# Side-chain edits in a nanobody against mannose-6-phosphate isomerase

The target was mannose-6-phosphate isomerase from Candidatus Peregrinibacteria.

Target sequence: MFPVLTNKAMKLRIEEAVAVLKEPWSPVEIGWFNDQVIRLALFRGEYHWHIHEREDEAFLVHNGKLTIQLRDRENIVLHAGEMGVVPKGTEHCPKCEKDTYVLMIEPATLQSEGDR

Starting nanobody, numbered sequentially along its chain: EVQLVESGGGLVKPGGSLRLSCAASGFTLNTYTMAWFRQAPGKEREFVSKINIFGFSNYADSVKGRFTISRDNAKNSLYLQMNSLRAEDTAVYYCARSNYANMQFSWIWGQGTLVTVSS

Backbone model:
């Protein structure tokens, strides 16, 4: 009788999550904790400029190299094992020259990849 | 074509239980985040529970400990076990599948099944 074991500690190997990605720019949600979500996506090429007006967003590169272009500021370049944070209200555009696997850590209230 | 068909709704007394089912077709259920939402009359649709492709689940605070989301991959079906039902659980319940296109998130919805909790 264990009807209330709803919050087990969980482990996932990131490479197992990478293996289920089939399309670029189509994340999977690999974890939920408090009011945050962890998303994993394949980035290919250059996304578009966008802004999250209500949410900060963390990027962690699992494999590859990510350039986060920032409006009117120096870009952030992230190699595998590196992370950066884009504060809410900061217009940005991710790009990469090779396929890059990126973890995004962000509030669950974040709707799509941007408000505009 | 992607389809989600809910069933198992009905009239139940407070404190009772129901099990909702959602039959999925046109896709493999365990390769997407699946969710239950509900909409009470005159209110906006609200989140109830979700389960990711690895089996991790999350619940709205109002249902935590009473509702359990699960899936049966062989039947390509999603379930919601609802226990200790209350009048405020009265709503149309919707099955939903995640949809990402170019990082844009949306839900694909079923038709809904009505749950009425009343004396």
């Amino acid at each position: 009788m264990f009807p209330v074991l709803t919050n087990k500690a969980m482990k996932l190997r990131i490479e197992e999550a990478v293996a289920v990605l089939k399309e670029p720019w189509s994340p999977v949600e690999i974890g939920w904790f408090n009011d945050q979500v962890i998303r994993l996506a394949l980035f290919r090429g250059e996304y578009h400029w966008h802004i999250h007006e209500r949410e900060d967003e963390a990027f962690l590169v699992h494999n590859g190299k990510l350039t986060i272009q920032l409006r009117d500021r120096e870009n952030i370049v992230l190699h595998a094992g590196e992370m950066g944070v884009v504060p809410k209200g900061t217009e940005h555009c991710p790009k990469c020259e090779k396929d890059t696997y990126v973890l995004m850590i962000e509030p669950a209230t974040l709707q799509s990849e941007g408000d505009r | 074509e992607v389809q989600l068909v809910e069933s198992g709704g009905g009239l139940v007394k407070p404190g009772g239980s129901l099990r909702l089912s959602c039959a999925a077709s046109g896709f493999t259920l365990n390769t997407y985040t699946m969710a239950w939402f509900r909409q009470a009359p005159g209110k906006e649709r609200e989140f109830v529970s979700k389960i990711n492709i690895f089996g991790f689940s999350n619940y709205a605070d109002s249902v935590k400990g009473r509702f359990t989301i699960s899936r049966d991959n062989a039947k390509n079906s999603l379930y919601l076990q609802m226990n200790s039902l209350r009048a405020e659980d009265t709503a149309v319940y919707y099955c939903a599948r995640s949809n990402y296109a170019n990082m844009q998130f949306s839900w694909i919805w079923g038709q809904g099944t009505l749950v009425t909790v009343s004396s």

Every structure and binding outcome described here came from computation, and none was measured.

## 1. Mutant p.Tyr100His

Binder Tyr100, in CDR3, lay against target Ser26, Pro27 and Arg39 and hydrogen-bonded to Glu29 and Arg39. Histidine was predicted to be tolerated, and the starting design remained the reference, the best design so far.

His100 traded those contacts for a hydrogen bond to the backbone of target Pro27, while binder Phe105 settled against target Pro27, Arg39 and Ser112. That extra packing may have compensated for the smaller ring.

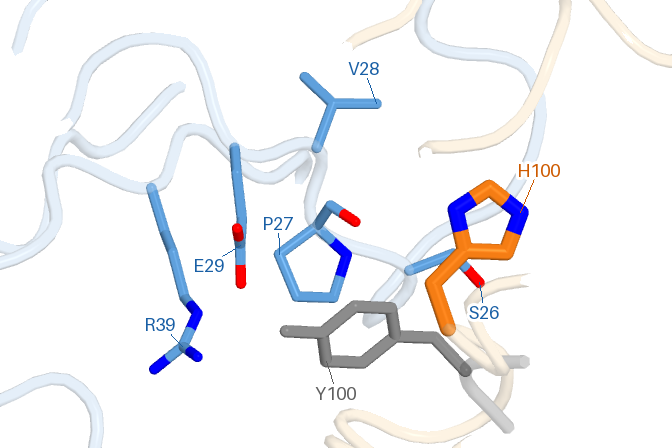
The p.Tyr100His edit, with the old side chain gray, the new one orange, and target residues including Pro27, Glu29 and Arg39 blue. Dashes in these pictures mark polar contacts in a single prediction; the text counts only contacts that most of the models share.

## 2. Mutant p.Phe105Tyr

Phe105 in the binder's CDR3 only grazed target Glu113. With tyrosine there, computed binding went down, and the edit was dropped.

Tyr105 contacted target Pro27, Arg39, Gln111 and Ser112, but the nanobody shifted, and other CDR3 residues lost hydrogen bonds to target Trp25, Glu29 and Tyr47. The local gains apparently could not repay the disturbance to the loop.

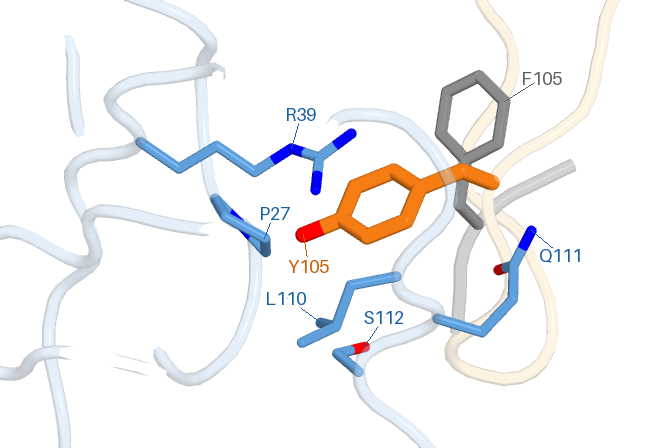
The p.Phe105Tyr edit beside target Pro27, Arg39, Gln111 and Ser112.

## 3. Mutant p.Asn52Tyr

Binder Asn52, in CDR2, touched target Trp32 and hydrogen-bonded to the Glu29 backbone. Tyrosine left predicted affinity about level and was not retained.

In a shifted pose, Tyr52 rested on both target residues without that bond, while binder Thr33 gained a hydrogen bond to target Glu29. Gains and losses seemed to cancel.

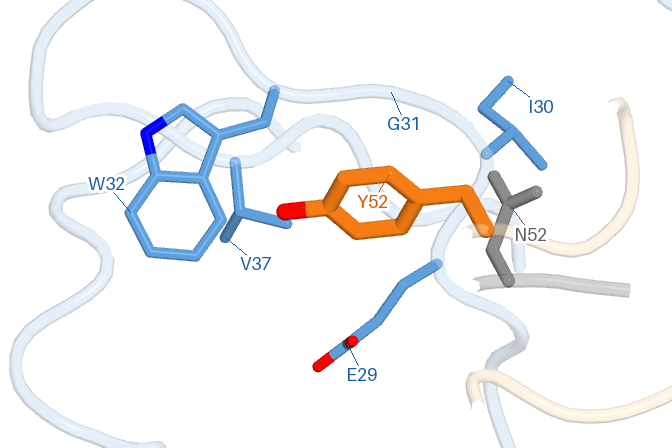
The p.Asn52Tyr edit near target Glu29 and Trp32.

## 4. Mutant p.Ser57Trp

Binder Ser57, also in CDR2, made only marginal contact with target Trp32. Predicted affinity increased with tryptophan, and this mutant became the reference.

The pose adjusted, and Trp57 spread across target Leu5, Thr6 and Asn7, adding a backbone hydrogen bond to Asn7. The broad indole probably helped by covering a loop beyond serine's reach.

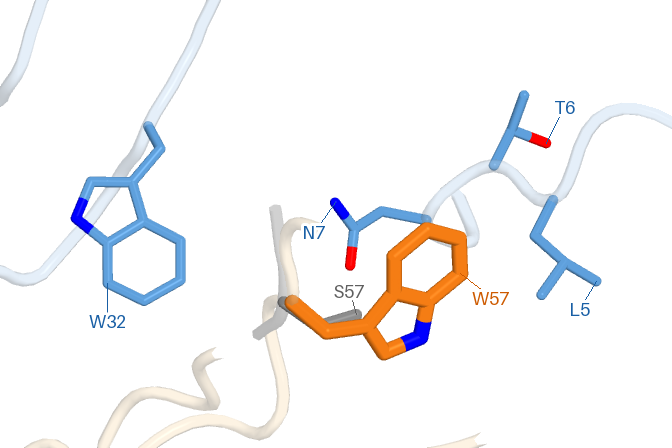
The p.Ser57Trp edit with target Leu5, Thr6, Asn7 and Trp32.

## 5. Mutant p.Trp57His

Histidine next replaced binder Trp57, which covered target Leu5, Thr6 and Asn7. The edit was predicted to be damaging, so tryptophan stayed.

The nanobody moved, and His57 hydrogen-bonded to target Asn7 without packing along the loop. A polar link from a small ring appeared to be a poor substitute for the indole's surface.

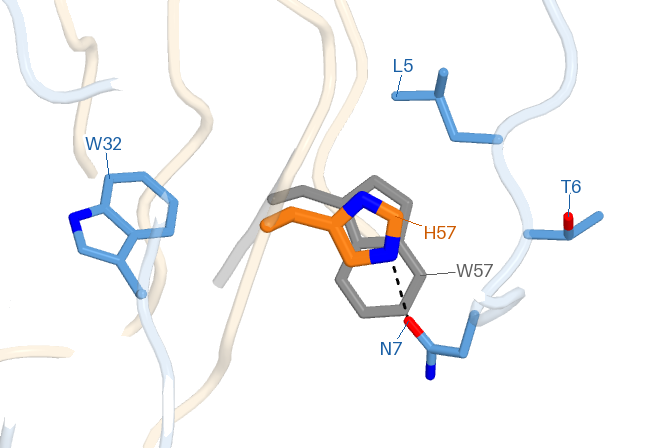
The p.Trp57His edit beside target Leu5, Thr6 and Asn7.

## 6. Mutant p.Phe54Leu

Binder Phe54, in CDR2, sat on a hydrophobic patch formed by target Leu12, Ala17 and Ile30. Leucine decreased predicted affinity, and the reference stood.

Leu54 reached only Leu12 of that patch. Hydrophobic character alone seemed insufficient, probably because spanning the site required the width of the phenyl ring.

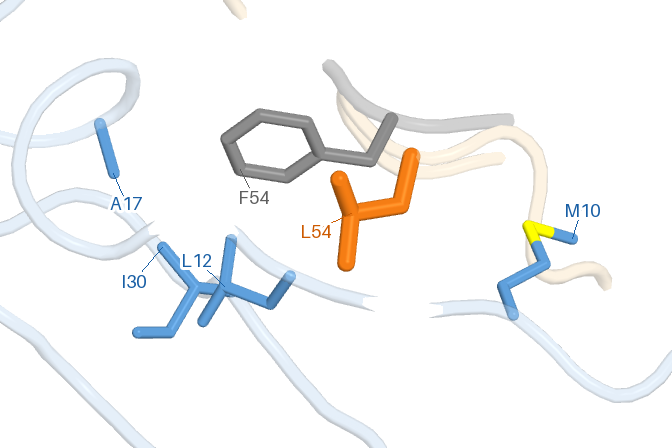
The p.Phe54Leu edit among target Leu12, Ala17 and Ile30.

## 7. Mutant p.Gln104Tyr

Gln104 in the binder's CDR3 had no persistent contact with the target. Computed binding went up when it became tyrosine, and the edit joined Trp57 in the reference.

Tyr104 leaned on target Glu113, and CDR2 picked up contacts with target Leu12, Glu16 and Ala17. An aromatic ring can pack against a glutamate's methylene groups, and this added foothold may have seated the wider interface more closely.

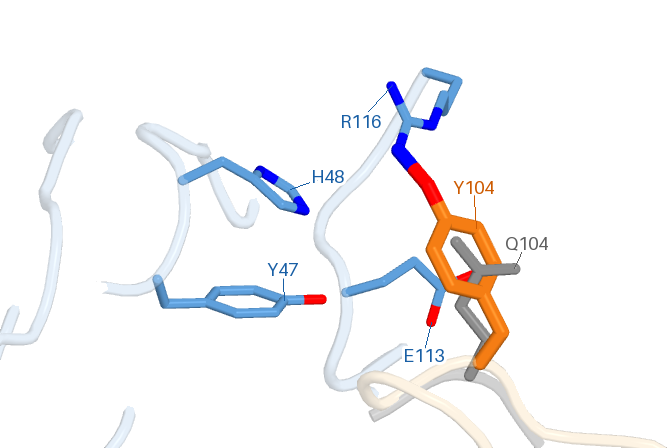
The p.Gln104Tyr edit near target Tyr47, His48 and Glu113.

## 8. Mutant p.Trp57Leu

Binder Trp57, still lying along target Leu5, Thr6 and Asn7, was changed to leucine. Predicted affinity decreased, and the edit was set aside.

Leu57 merely brushed target Thr6, Asn7 and Trp32, and the backbone hydrogen bond to Asn7 disappeared. Together with the histidine mutant, this suggested that the loop favored a large, flat partner over a smaller one, whether polar or aliphatic.

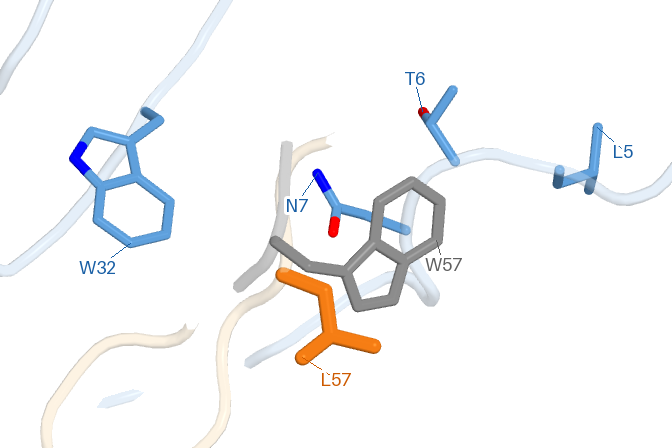
The p.Trp57Leu edit with target Leu5, Thr6, Asn7 and Trp32.

## 9. Mutant p.Phe56Gln

In CDR2, binder Phe56 touched target Asn7, Met10, Leu12 and Trp32. Glutamine was predicted to be advantageous and was carried forward with Trp57 and Tyr104.

Gln56 still met target Met10 and Trp32 and added a hydrogen bond to the Trp32 backbone, although binder Asn52 lost its bonds to the same strand. An amide can pair with exposed main-chain groups as a phenyl ring cannot, which plausibly outweighed the losses.

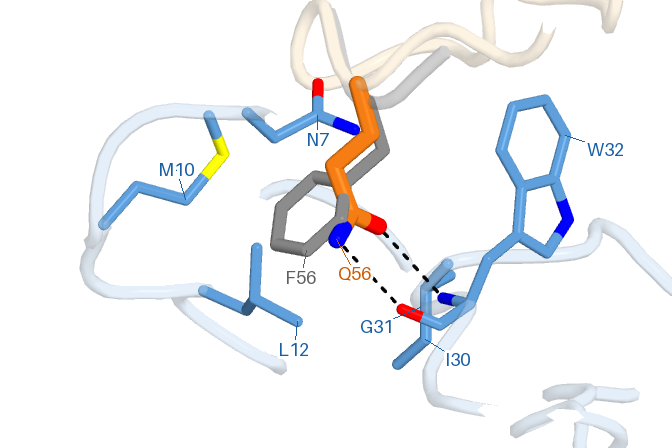
The p.Phe56Gln edit beside target Met10, Leu12 and Trp32.

## 10. Mutant p.Ile53Pro

Binder Ile53, in CDR2, rested on Ala17 in a target helix. With proline, computed binding held steady, and the reference kept isoleucine.

Pro53 contacted target Val28 instead, and binder Asn52 regained its hydrogen bond to the backbone of target Glu29. One nonpolar contact had apparently been exchanged for another of similar value.

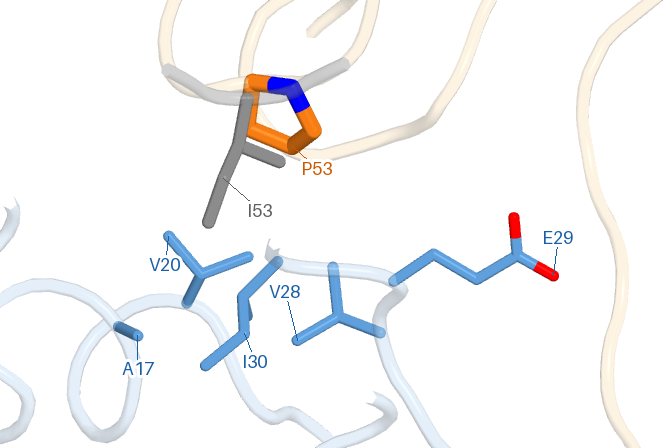
The p.Ile53Pro edit near target Ala17, Val20 and Val28.

## 11. Mutant p.Tyr100Lys

In the reference, binder Tyr100 lay over target Ser26 and Pro27 and hydrogen-bonded to Glu29 and Arg39. Predicted affinity decreased sharply with lysine, which was discarded.

Lys100 kept a backbone hydrogen bond to target Ser26 and touched Ser26 and Val28, but it lost the links to Glu29 and Arg39. Unlike the histidine tolerated earlier, lysine has no ring and is almost always charged. Poorer shape matching and repulsion from target Arg39 may both have contributed.

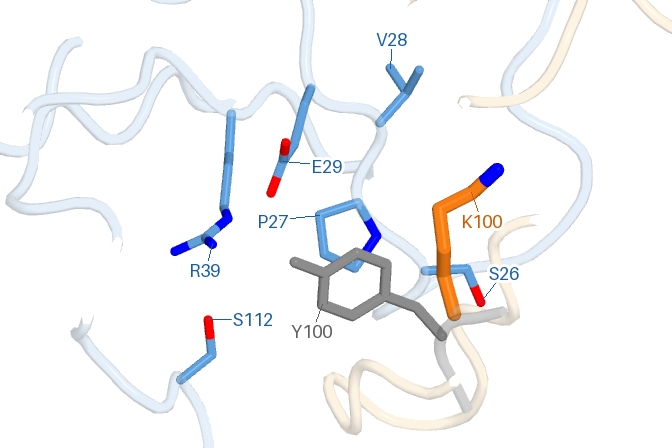
The p.Tyr100Lys edit among target Ser26, Val28, Glu29 and Arg39.

## 12. Mutant p.Tyr32Gln

Binder Tyr32, in CDR1, skimmed target Lys22. The change to glutamine was predicted to be tolerated but was not adopted.

Gln32 found no lasting partner. Binder Thr31 lost its hydrogen bond to target Lys22, while binder Phe54 gained contact with target Arg13. The tyrosine had probably contributed little.

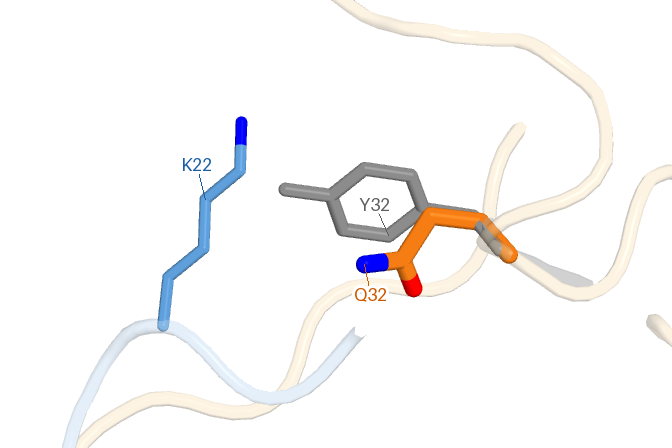
The p.Tyr32Gln edit beside target Lys22.

## 13. Mutant p.Thr33Leu

Thr33 in the binder's CDR1 abutted target Trp32. Leucine sent computed binding down, so threonine remained.

Leu33 still touched that tryptophan, but binder Tyr100 lost its hydrogen bond to target Glu29. The bulkier side chain may have disturbed the nearby polar contacts while adding no partner of its own.

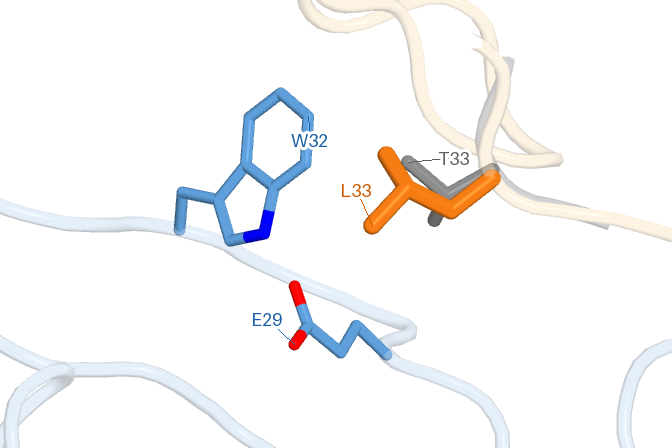
The p.Thr33Leu edit with target Glu29 and Trp32.

## 14. Mutant p.Met103His

Binder Met103, in CDR3, nestled among target Trp25, Pro27, Phe43, Tyr47, Met104, Ser112 and Glu113, pairing backbone to backbone with Trp25. Histidine was predicted to be severely damaging and was rejected.

His103 retained only packing against target Trp25 and Tyr47, and binder Tyr100 lost its hydrogen bonds to target Ser26, Glu29 and Arg39. A rigid, polar ring probably could not follow flexible methionine into this largely hydrophobic pocket, unsettling the neighboring part of the loop.

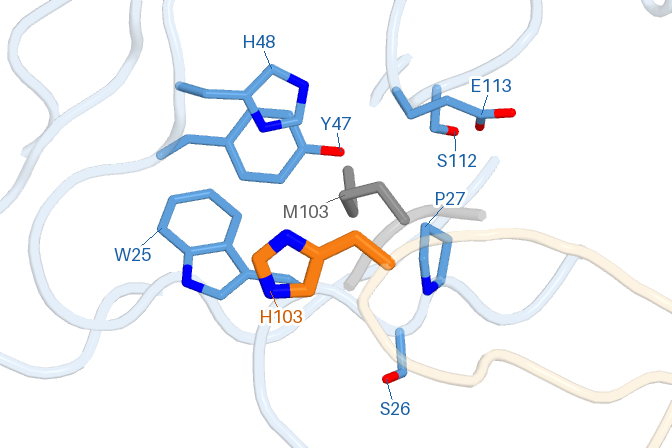
The p.Met103His edit among target Trp25, Pro27 and Tyr47.

## 15. Mutant p.Tyr104Pro

Proline took the place of binder Tyr104, which leaned on target Glu113. Computed binding went down steeply, and the reference was unchanged.

The mutant could not be placed reliably on the target, so no contacts explained the result. Proline restricts the backbone and lacks an amide hydrogen, and it may have distorted CDR3 next to binder Met103.

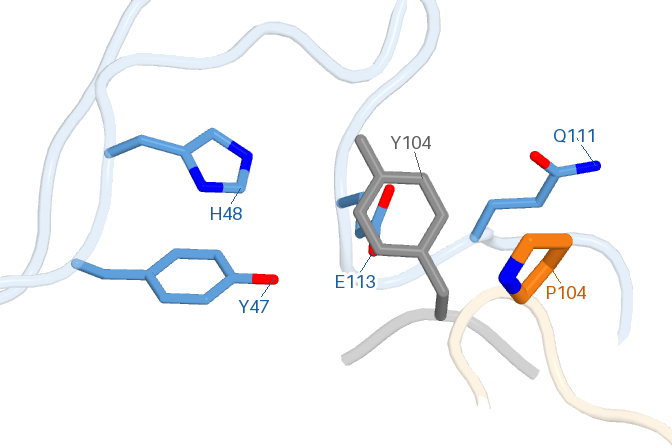
The p.Tyr104Pro edit with target Tyr47, His48 and Glu113.

## 16. Mutant p.Ile51Val

Binder Ile51, in CDR2, scarcely reached target Trp32. Shortening it to valine left predicted affinity essentially unchanged, and isoleucine was kept.

Val51 made the same glancing contact, suggesting that the missing carbon mattered little to recognition.

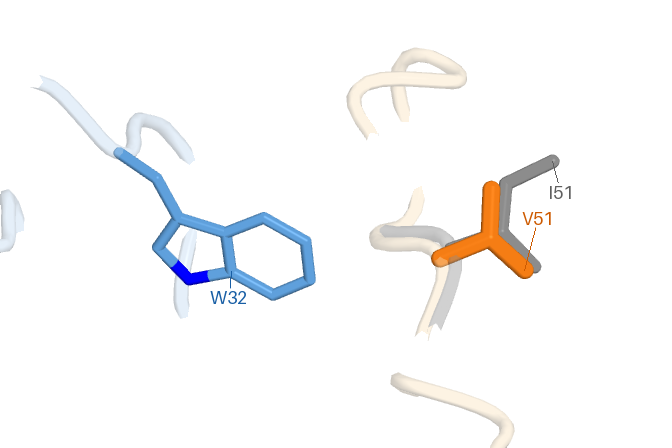
The p.Ile51Val edit near target Trp32.

## 17. Mutant p.Tyr32Asp

Binder Tyr32, in faint contact with target Lys22, was replaced by aspartate. Computed binding stayed about the same, and the edit was not carried forward.

Asp32 formed a salt bridge with target Lys22, but that lysine also came close to the positive charge of binder Arg97. Repulsion may have offset the attraction, or a salt bridge at the rim may simply have been worth little.

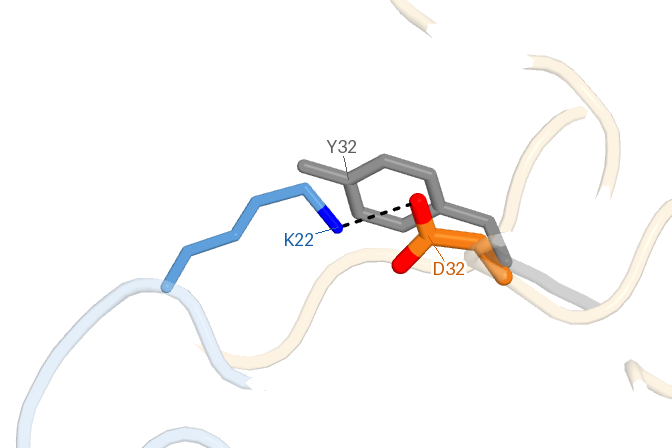
The p.Tyr32Asp edit beside target Lys22.

## 18. Mutant p.Asn58Lys

Binder Asn58, in CDR2, flanked target Trp32. Lysine was predicted to be tolerated, without displacing the reference.

Lys58 rested on the same tryptophan, its methylene chain presumably supplying equivalent packing.

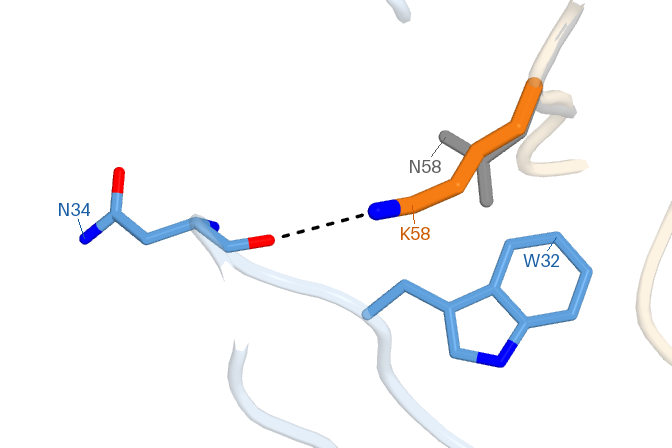
The p.Asn58Lys edit near target Trp32 and Asn34.

## The resulting design

The best design combined p.Ser57Trp, p.Gln104Tyr and p.Phe56Gln. Its predicted affinity was far above that of the starting nanobody, and its interface was modelled with confidence.

Final sequence: EVQLVESGGGLVKPGGSLRLSCAASGFTLNTYTMAWFRQAPGKEREFVSKINIFGQWNYADSVKGRFTISRDNAKNSLYLQMNSLRAEDTAVYYCARSNYANMYFSWIWGQGTLVTVSS

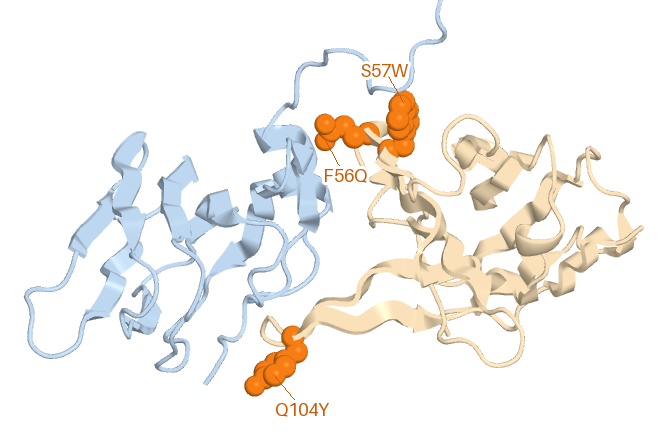
The whole final complex, with the target pale blue, the binder pale orange, and side chains that differ from the start as orange spheres.

## What the target wants from a binder

In the binder's CDR3, the predictions favored flexible, hydrophobic Met103 in the pocket around target Trp25, Phe43 and Tyr47. They also favored a ring at binder position 100, near target Pro27 and Arg39, and tyrosine at 104 against target Glu113. In CDR2, they favored aromatic Phe54 across target Leu12, Ala17 and Ile30, the amide of Gln56 at the backbone of target Trp32, and broad Trp57 along target Leu5 to Asn7.

Binder positions 32, 51, 52, 53 and 58 accepted the replacements tried with no predicted gain, even when a salt bridge formed. The predictions argued against smaller side chains at binder positions 54 and 57, leucine at 33 and tyrosine at 105. They weighed most heavily against lysine at 100, histidine at 103 and proline at 104, all within CDR3.